An arginine reaches out from a strand of our target, the UPF0225 protein EBB59_09600 from Gammaproteobacteria, toward acidic side chains on a 71-residue helical minibinder. The rest of the site includes other strand residues and a long loop containing prolines and leucines. Every structure and outcome here comes from a prediction model rather than a measurement, so real binding may differ.

Here is the target: MKAETCPCDRARAYADCCGRLHAGAPAADAEALMRSRYSAYVLGAEDYLRASWHPSTRPQGPLLEALTRLKWLRLKVLAHRRCDDDHAEVEFVARYLDNGRHRQLRENSRFRREAGRWYYVDGDIG

And here is the starting binder: MTDKELFVKKAKKFAKKVYGKASKKQLEKLKKAFEKLYEEAKKKGLVEVYIKNPMFLMILSQDEVEEILKQ

A model of the two together, with the target as the first chain:
């Protein structure tokens, strides 16, 4: 039986990639967390998105309602910058369909590590 | 400034950053579009989600913003 590929990387099985993080394993670095959050958007794993959001910036309310019309197509990581041991930035492009239109999202996302775990803080859309 | 006015101000600033300059007429149409988005977000309890997440703001507004800027 073939394993499902990971939404974040066509070359990897989900179970060996973002699936480990979705099952509870801590991300090794900010890029791994960013990839796991992308996969969570693709798979509708809202509890994971909320849990991996830094509490200082975590929004209230349903996160995914507004995005159900989208079909995510592909992720490309452009850069990973470690600012210090506990702060990092990851820049990416994600392509998606919205009502049959090809669109893309480019974001430089900021991450913080606390108590051995990385969290998404916020980002800039470019 | 009301919460609605602040939301619209941030959304217009975001639109200018992403899409560039707009005429006075286009800015008036953008204001109305973002006021409508604010009211929809308020009904759903999503104002904070949209303000704190430029990804959501962009995705939810991009078709209407592009249509307005095409005029």
């Amino acid at each position: 039986m073939k394993a499902e590929t990971c939404p974040c990387d066509r070359a990897r099985a989900y179970a060996d990639c973002c699936g480990r993080l979705h099952a509870g394993a801590p991300a090794a670095d900010a890029e791994a967390l960013m990839r796991s959050r992308y996969s969570a958007y693709v798979l509708g794993a809202e509890d994971y998105l909320r849990a991996s959001w830094h509490p200082s910036t975590r929004p209230q309310g349903p996160l995914l309602e507004a995005l159900t019309r989208l079909k995510w197509l592909r992720l490309k990581v452009l850069a990973h910058r470690r600012c210090d041991d506990d702060h990092a930035e990851v820049e990416f492009v994600a392509r998606y369909l919205d009502n049959g239109r090809h669109r893309q999202l480019r974001e430089n996302s900021r991450f913080r590590r606390e108590a051995g775990r990385w969290y998404y803080v916020d980002g800039d859309i470019g | 400034m009301t919460d609605k006015e602040l939301f619209v101000k941030k959304a217009k600033k975001f639109a200018k950053k992403v899409y560039g300059k707009a005429s006075k007429k286009q800015l008036e149409k953008l204001k109305k579009a973002f006021e409508k988005l604010y009211e929809e977000a308020k009904k759903k309890g999503l104002v904070e989600v949209y303000i704190k997440n430029p990804m959501f703001l962009m995705i939810l507004s991009q078709d209407e913003v592009e249509e307005i800027l095409k005029q």

That arginine is the target's R103. Each replacement is made in the binder and compared with the parent sequence, meaning the best design so far.

We begin with V49Q, which ranks about level with the parent sequence and is not kept. In helix 3, the valine rests against target P59 and L63. Glutamine lies against P59 and P62 and hydrogen bonds to the backbone of Q60, G61 and P62. Those bonds may only repay the cost of taking polar groups out of water.

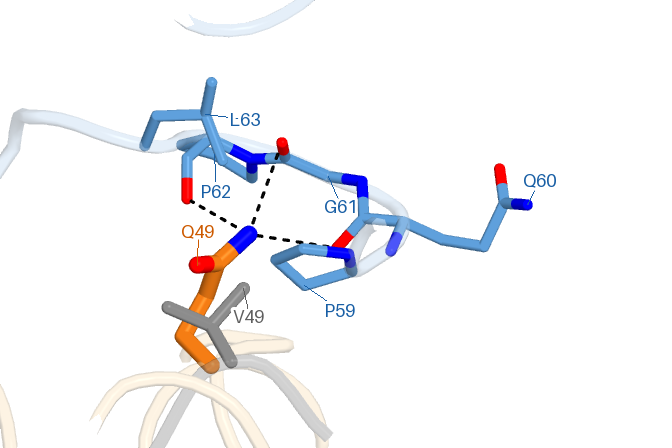
V49Q, with the old side chain in gray, the new one in orange, and target residues P59 through L63 in blue. Here and below, any dashes link polar atoms that lie close in one sampled model; the description keeps to bonds found in a majority of the models.

K52R, also in helix 3, leaves the ranking essentially unchanged, so lysine stays. It only grazes target T57 and R58, while arginine grazes S56 and T57, keeping the positive charge. Binder E48 loses its contacts with target P59 and Q60, at no evident net cost.

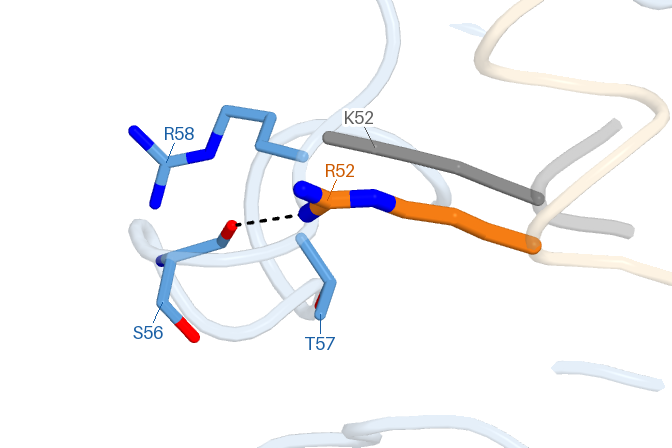
K52R beside target S56, T57 and R58.

E66Y is predicted to impair binding. The glutamate, in helix 4, forms a salt bridge with target R103, whereas tyrosine finds no lasting partner. Losing the charge pair is the likely cause.

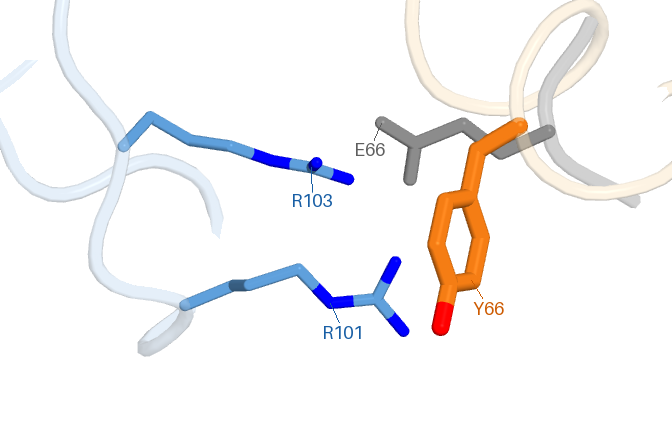
E66Y with target R101 and R103.

L60Y makes no appreciable difference and is set aside. The helix 4 leucine touches target A66, but tyrosine makes no stable contact, and binder F14 also loses target I125. Neither contact seems decisive here.

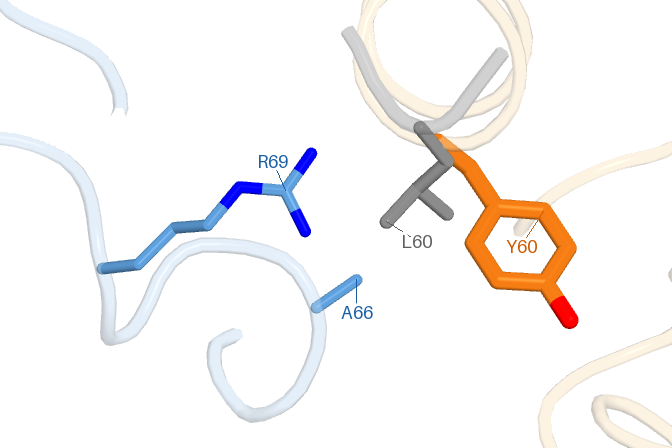
L60Y near target A66 and R69.

Q62D scores below the parent sequence. From helix 4, glutamine hydrogen bonds to target Y96 and leans on R103. The shorter aspartate stays against R103 and adds a salt bridge to it, but gives up Y96. That suggests the hydrogen bond is worth more than another charge at an arginine that already has acidic partners.

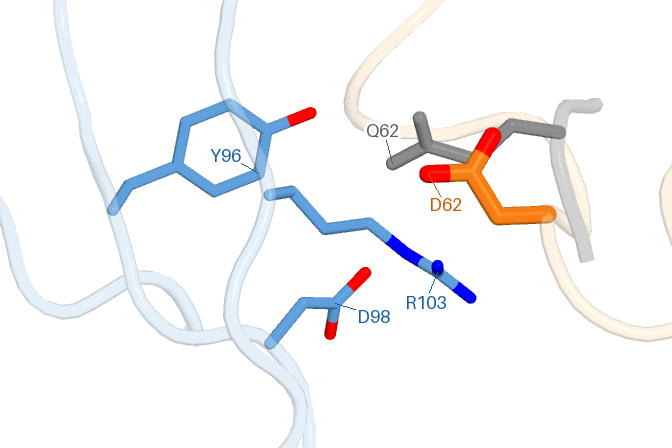
Q62D among target Y96, D98 and R103.

With Y38F the result is roughly a tie, and we keep tyrosine. Neither ring at this helix 2 position steadily touches the target, which fits the lack of effect from removing a hydroxyl.

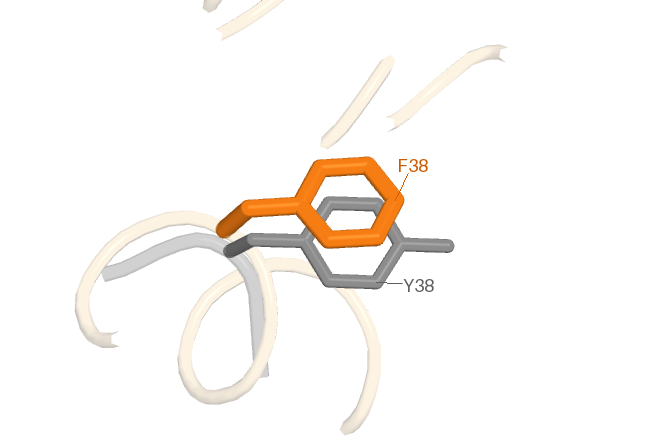
Y38F, with no target residue close enough to draw.

L46F is disfavored by the calculation. The helix 3 leucine sits against target P62, and phenylalanine extends that contact to E65 and A66. It touches more of the loop, so the contacts alone do not explain the decline.

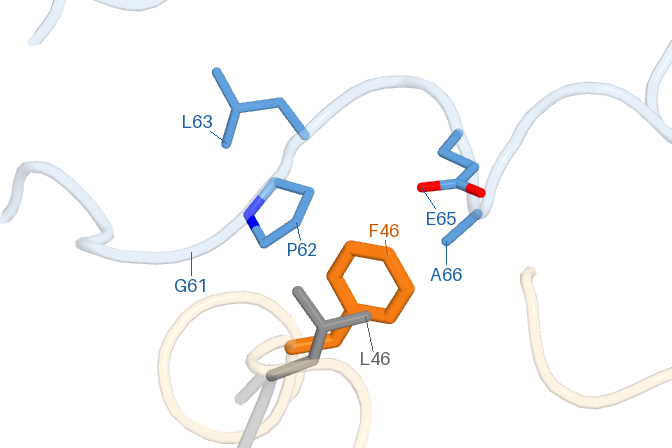
L46F alongside target P62, E65 and A66.

I59F ranks far lower. Isoleucine, in helix 4, nestles among target L67, L70 and Y96, while its backbone hydrogen bonds to R69. With phenylalanine, the model cannot place the binder reliably, so we have no new contacts to read. Perhaps the rigid ring is too large for this hydrophobic space.

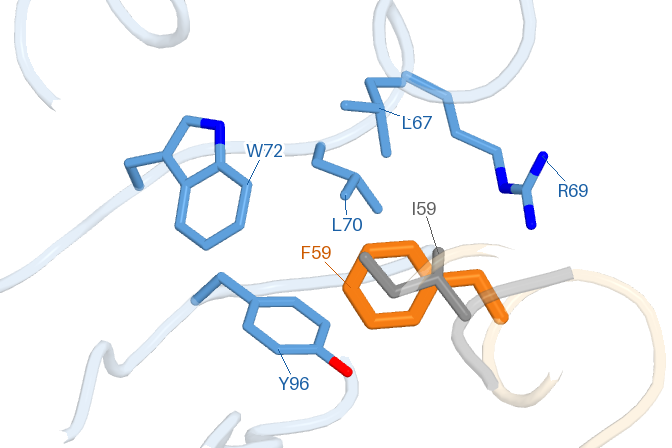
I59F with target L67, R69, L70, W72 and Y96.

E48D is predicted to improve binding, and it enters the parent sequence. The helix 3 glutamate lies against target P59 and hydrogen bonds to the backbone of Q60. Aspartate preserves both interactions and also packs against Q60. Elsewhere, binder V18, P54 and F56 pick up target I125, G123 and L64, respectively, while binder I59 loses its backbone bond to R69. The shorter acid may let the binder settle more closely.

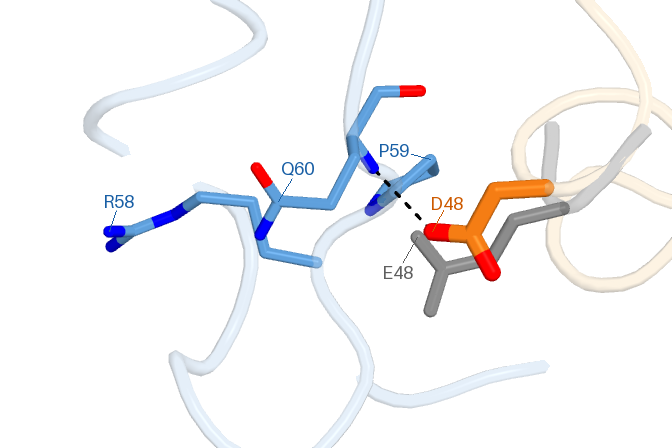
E48D beside target R58, P59 and Q60.

On this new background, E66S ranks lower. Serine loses the salt bridge to target R103 and puts no steady contact in its place. A large neutral residue and a small one have now both fallen short, which points to charge as what this position needs.

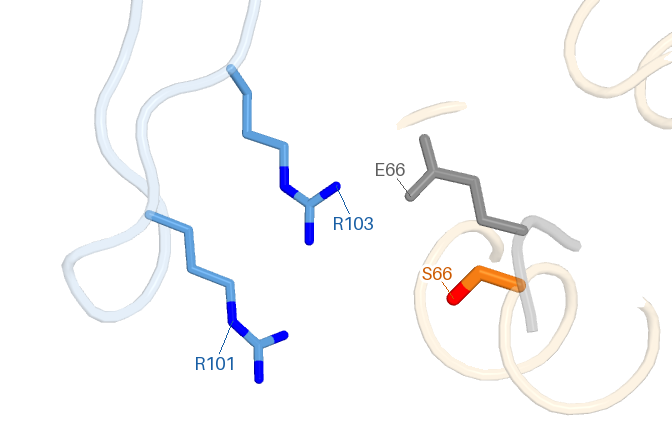
E66S with target R101 and R103.

K52I is predicted to diminish binding. In the current parent sequence, lysine rests on target P59. Isoleucine meets T57 instead, and binder F56 loses target L64. The cost could lie in leaving the proline, removing the charge, or both.

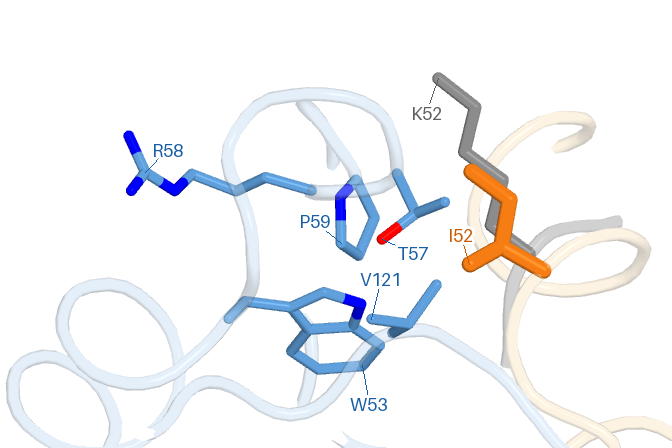
K52I near target W53, T57, R58 and P59.

L60Y, now in the presence of D48, again scores about even and is not carried forward. As before, leucine's contact with target A66 disappears and tyrosine establishes none of its own, so that contact looks dispensable.

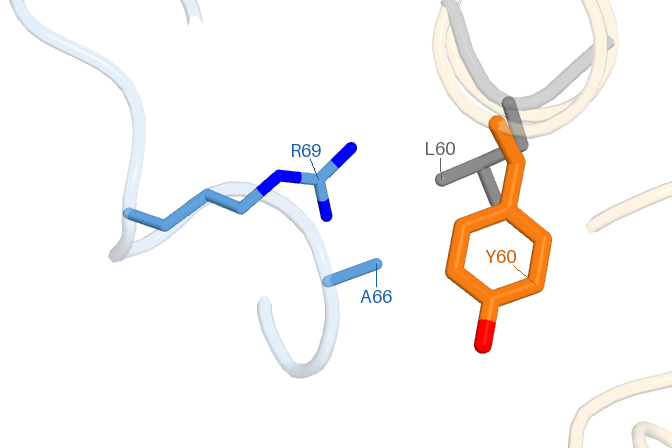
L60Y in the D48 background, near target A66 and R69.

The calculation disfavors K52Q. Where lysine packs against target P59, glutamine only brushes W53, T57, P59 and D122. Binder D48 also loses its packing with target Q60, and binder F56 with L64. A neutral polar side chain apparently cannot stand in for lysine.

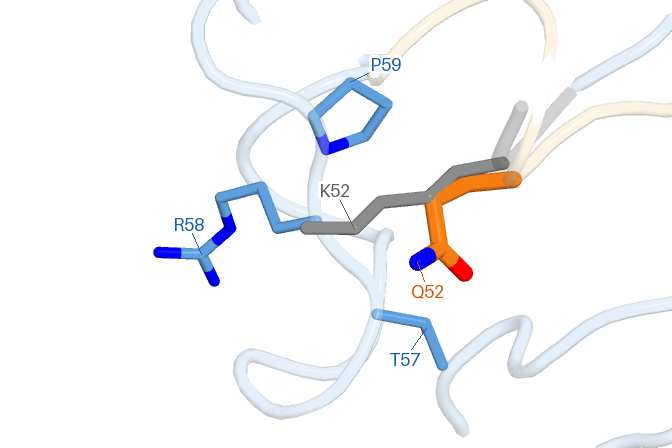
K52Q beside target T57, R58 and P59.

F14I scores above the parent sequence and is carried forward with E48D. Both side chains reach from helix 1 to target I125. With isoleucine, binder K17 gains target G126 and binder V49 gains G61, while binder V18 loses I125 and binder F56 loses L64. The smaller hydrophobic residue may fit the target's C-terminal end better, though these mixed changes offer no single explanation.

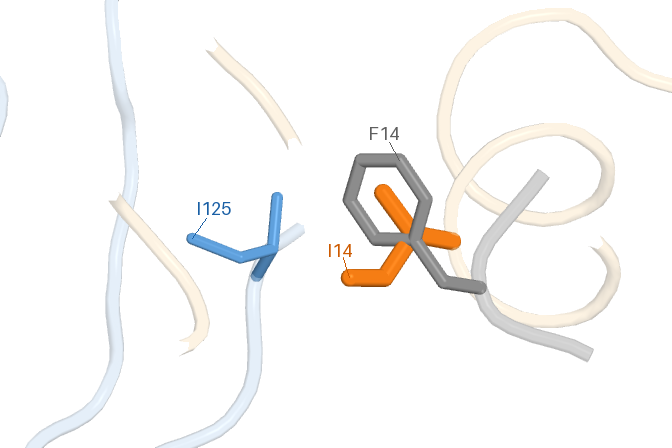
F14I next to target I125.

K52M scores far below this updated parent sequence. Methionine trades lysine's contact with target P59 for T57. Binder P54 and M55 lose target G123 and W72, although binder K17 and F56 gain I125 and Y41. Since methionine is also long and unbranched, shape alone seems insufficient.

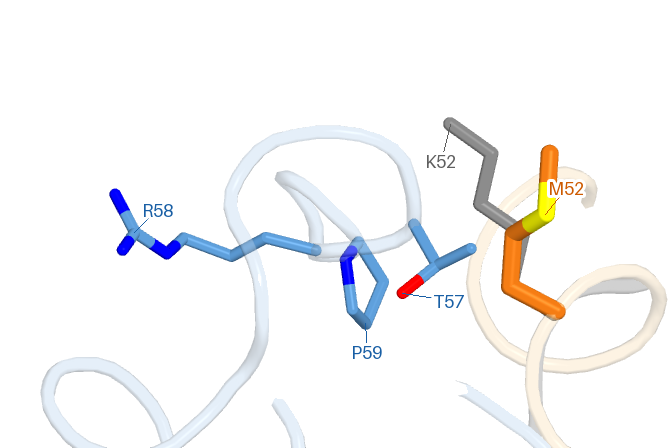
K52M with target T57, R58 and P59.

K52G is strongly disfavored. With the side chain gone, packing against target P59 dwindles to a glancing approach to W53 and P59. Glycine also removes the charge and may loosen helix 3.

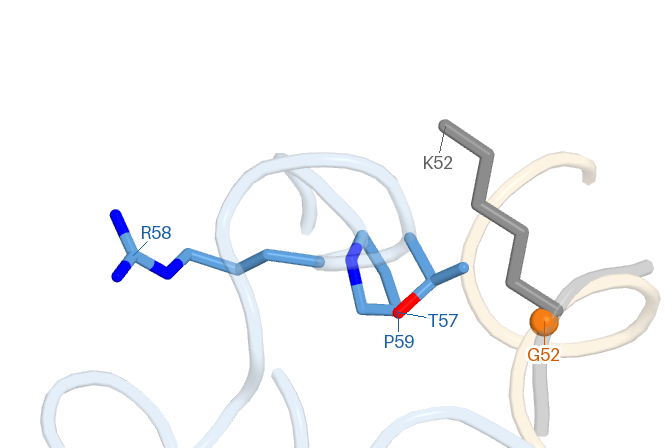
K52G near target T57, R58 and P59.

F56A is predicted to boost binding greatly, and it joins the parent sequence. The helix 4 phenylalanine presses on target L67, which alanine hardly reaches. Meanwhile, binder I59 gains target L105, binder Y50 takes over from L60 against target A66, and binder V49 loses P59. One reading is that the ring gets in the way, and removing it lets its neighbors seat better.

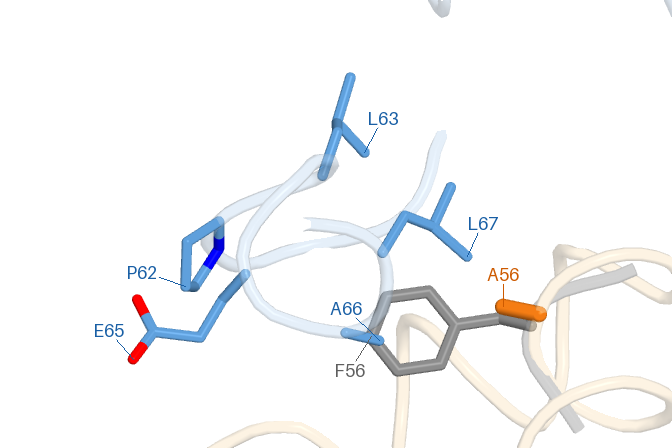
F56A alongside target P62, L63, E65, A66 and L67.

M58Y ranks about the same, so methionine remains. It touches target I125 from helix 4. Tyrosine keeps that contact, adds L105 and hydrogen bonds to the backbone of Q104. Why these additions bring no advantage is not clear from the contacts.

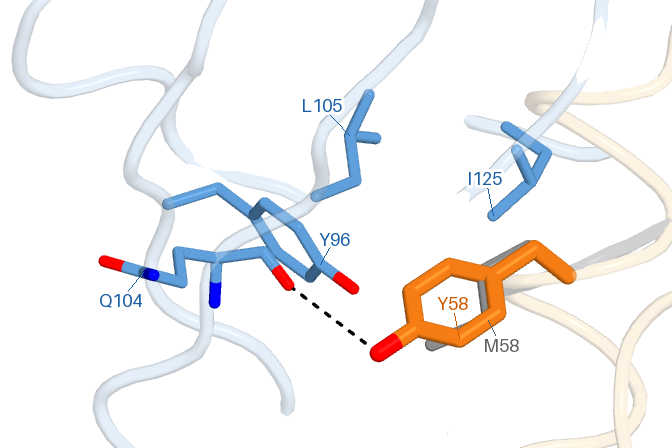
M58Y among target Y96, Q104, L105 and I125.

The best design overall is therefore F14I/E48D/F56A, which ranks far higher than the start and has a confidently predicted interface.

Here is its sequence: MTDKELFVKKAKKIAKKVYGKASKKQLEKLKKAFEKLYEEAKKKGLVDVYIKNPMALMILSQDEVEEILKQ

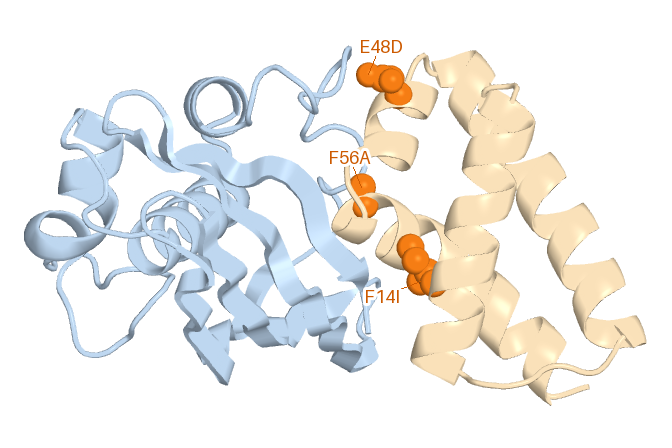
The whole final complex, with the target in pale blue, the binder in pale orange, and the F14I/E48D/F56A side chains as orange spheres.

So what does this target want from a binder? The predictions favor a hydrophobic center on helix 4. Binder I59 fits among target L67, L70, W72, Y96 and L105, and binder M55 meets Y41, W72 and L105. Binder P54, M58 and I14 gather around target I125, while binder N53 hydrogen bonds to Y41 and rests on W53. The roles of positions 53 to 55 come from the modelled structure alone, since no trial varies them.

Beside that center, the predictions favor specific polar partners: a glutamine at binder position 62 for target Y96, and a glutamate at 66 for R101 and R103, which binder D63 also pairs with. Along the target's loop, they favor leucine at 46 against P62, a short acid at 48 for the Q60 backbone, and lysine at 52 against P59. Every neutral residue tried at 52 ranks lower, while arginine, tried only in the starting design, ties.

The things to avoid, by these calculations, are removing the charge at 52 or 66, giving up the hydrogen bond from 62, and placing phenylalanine at 14, 46, 56 or 59. At each of those four positions a smaller aliphatic side chain ranks higher, and at 56 the predictions favor one as small as alanine.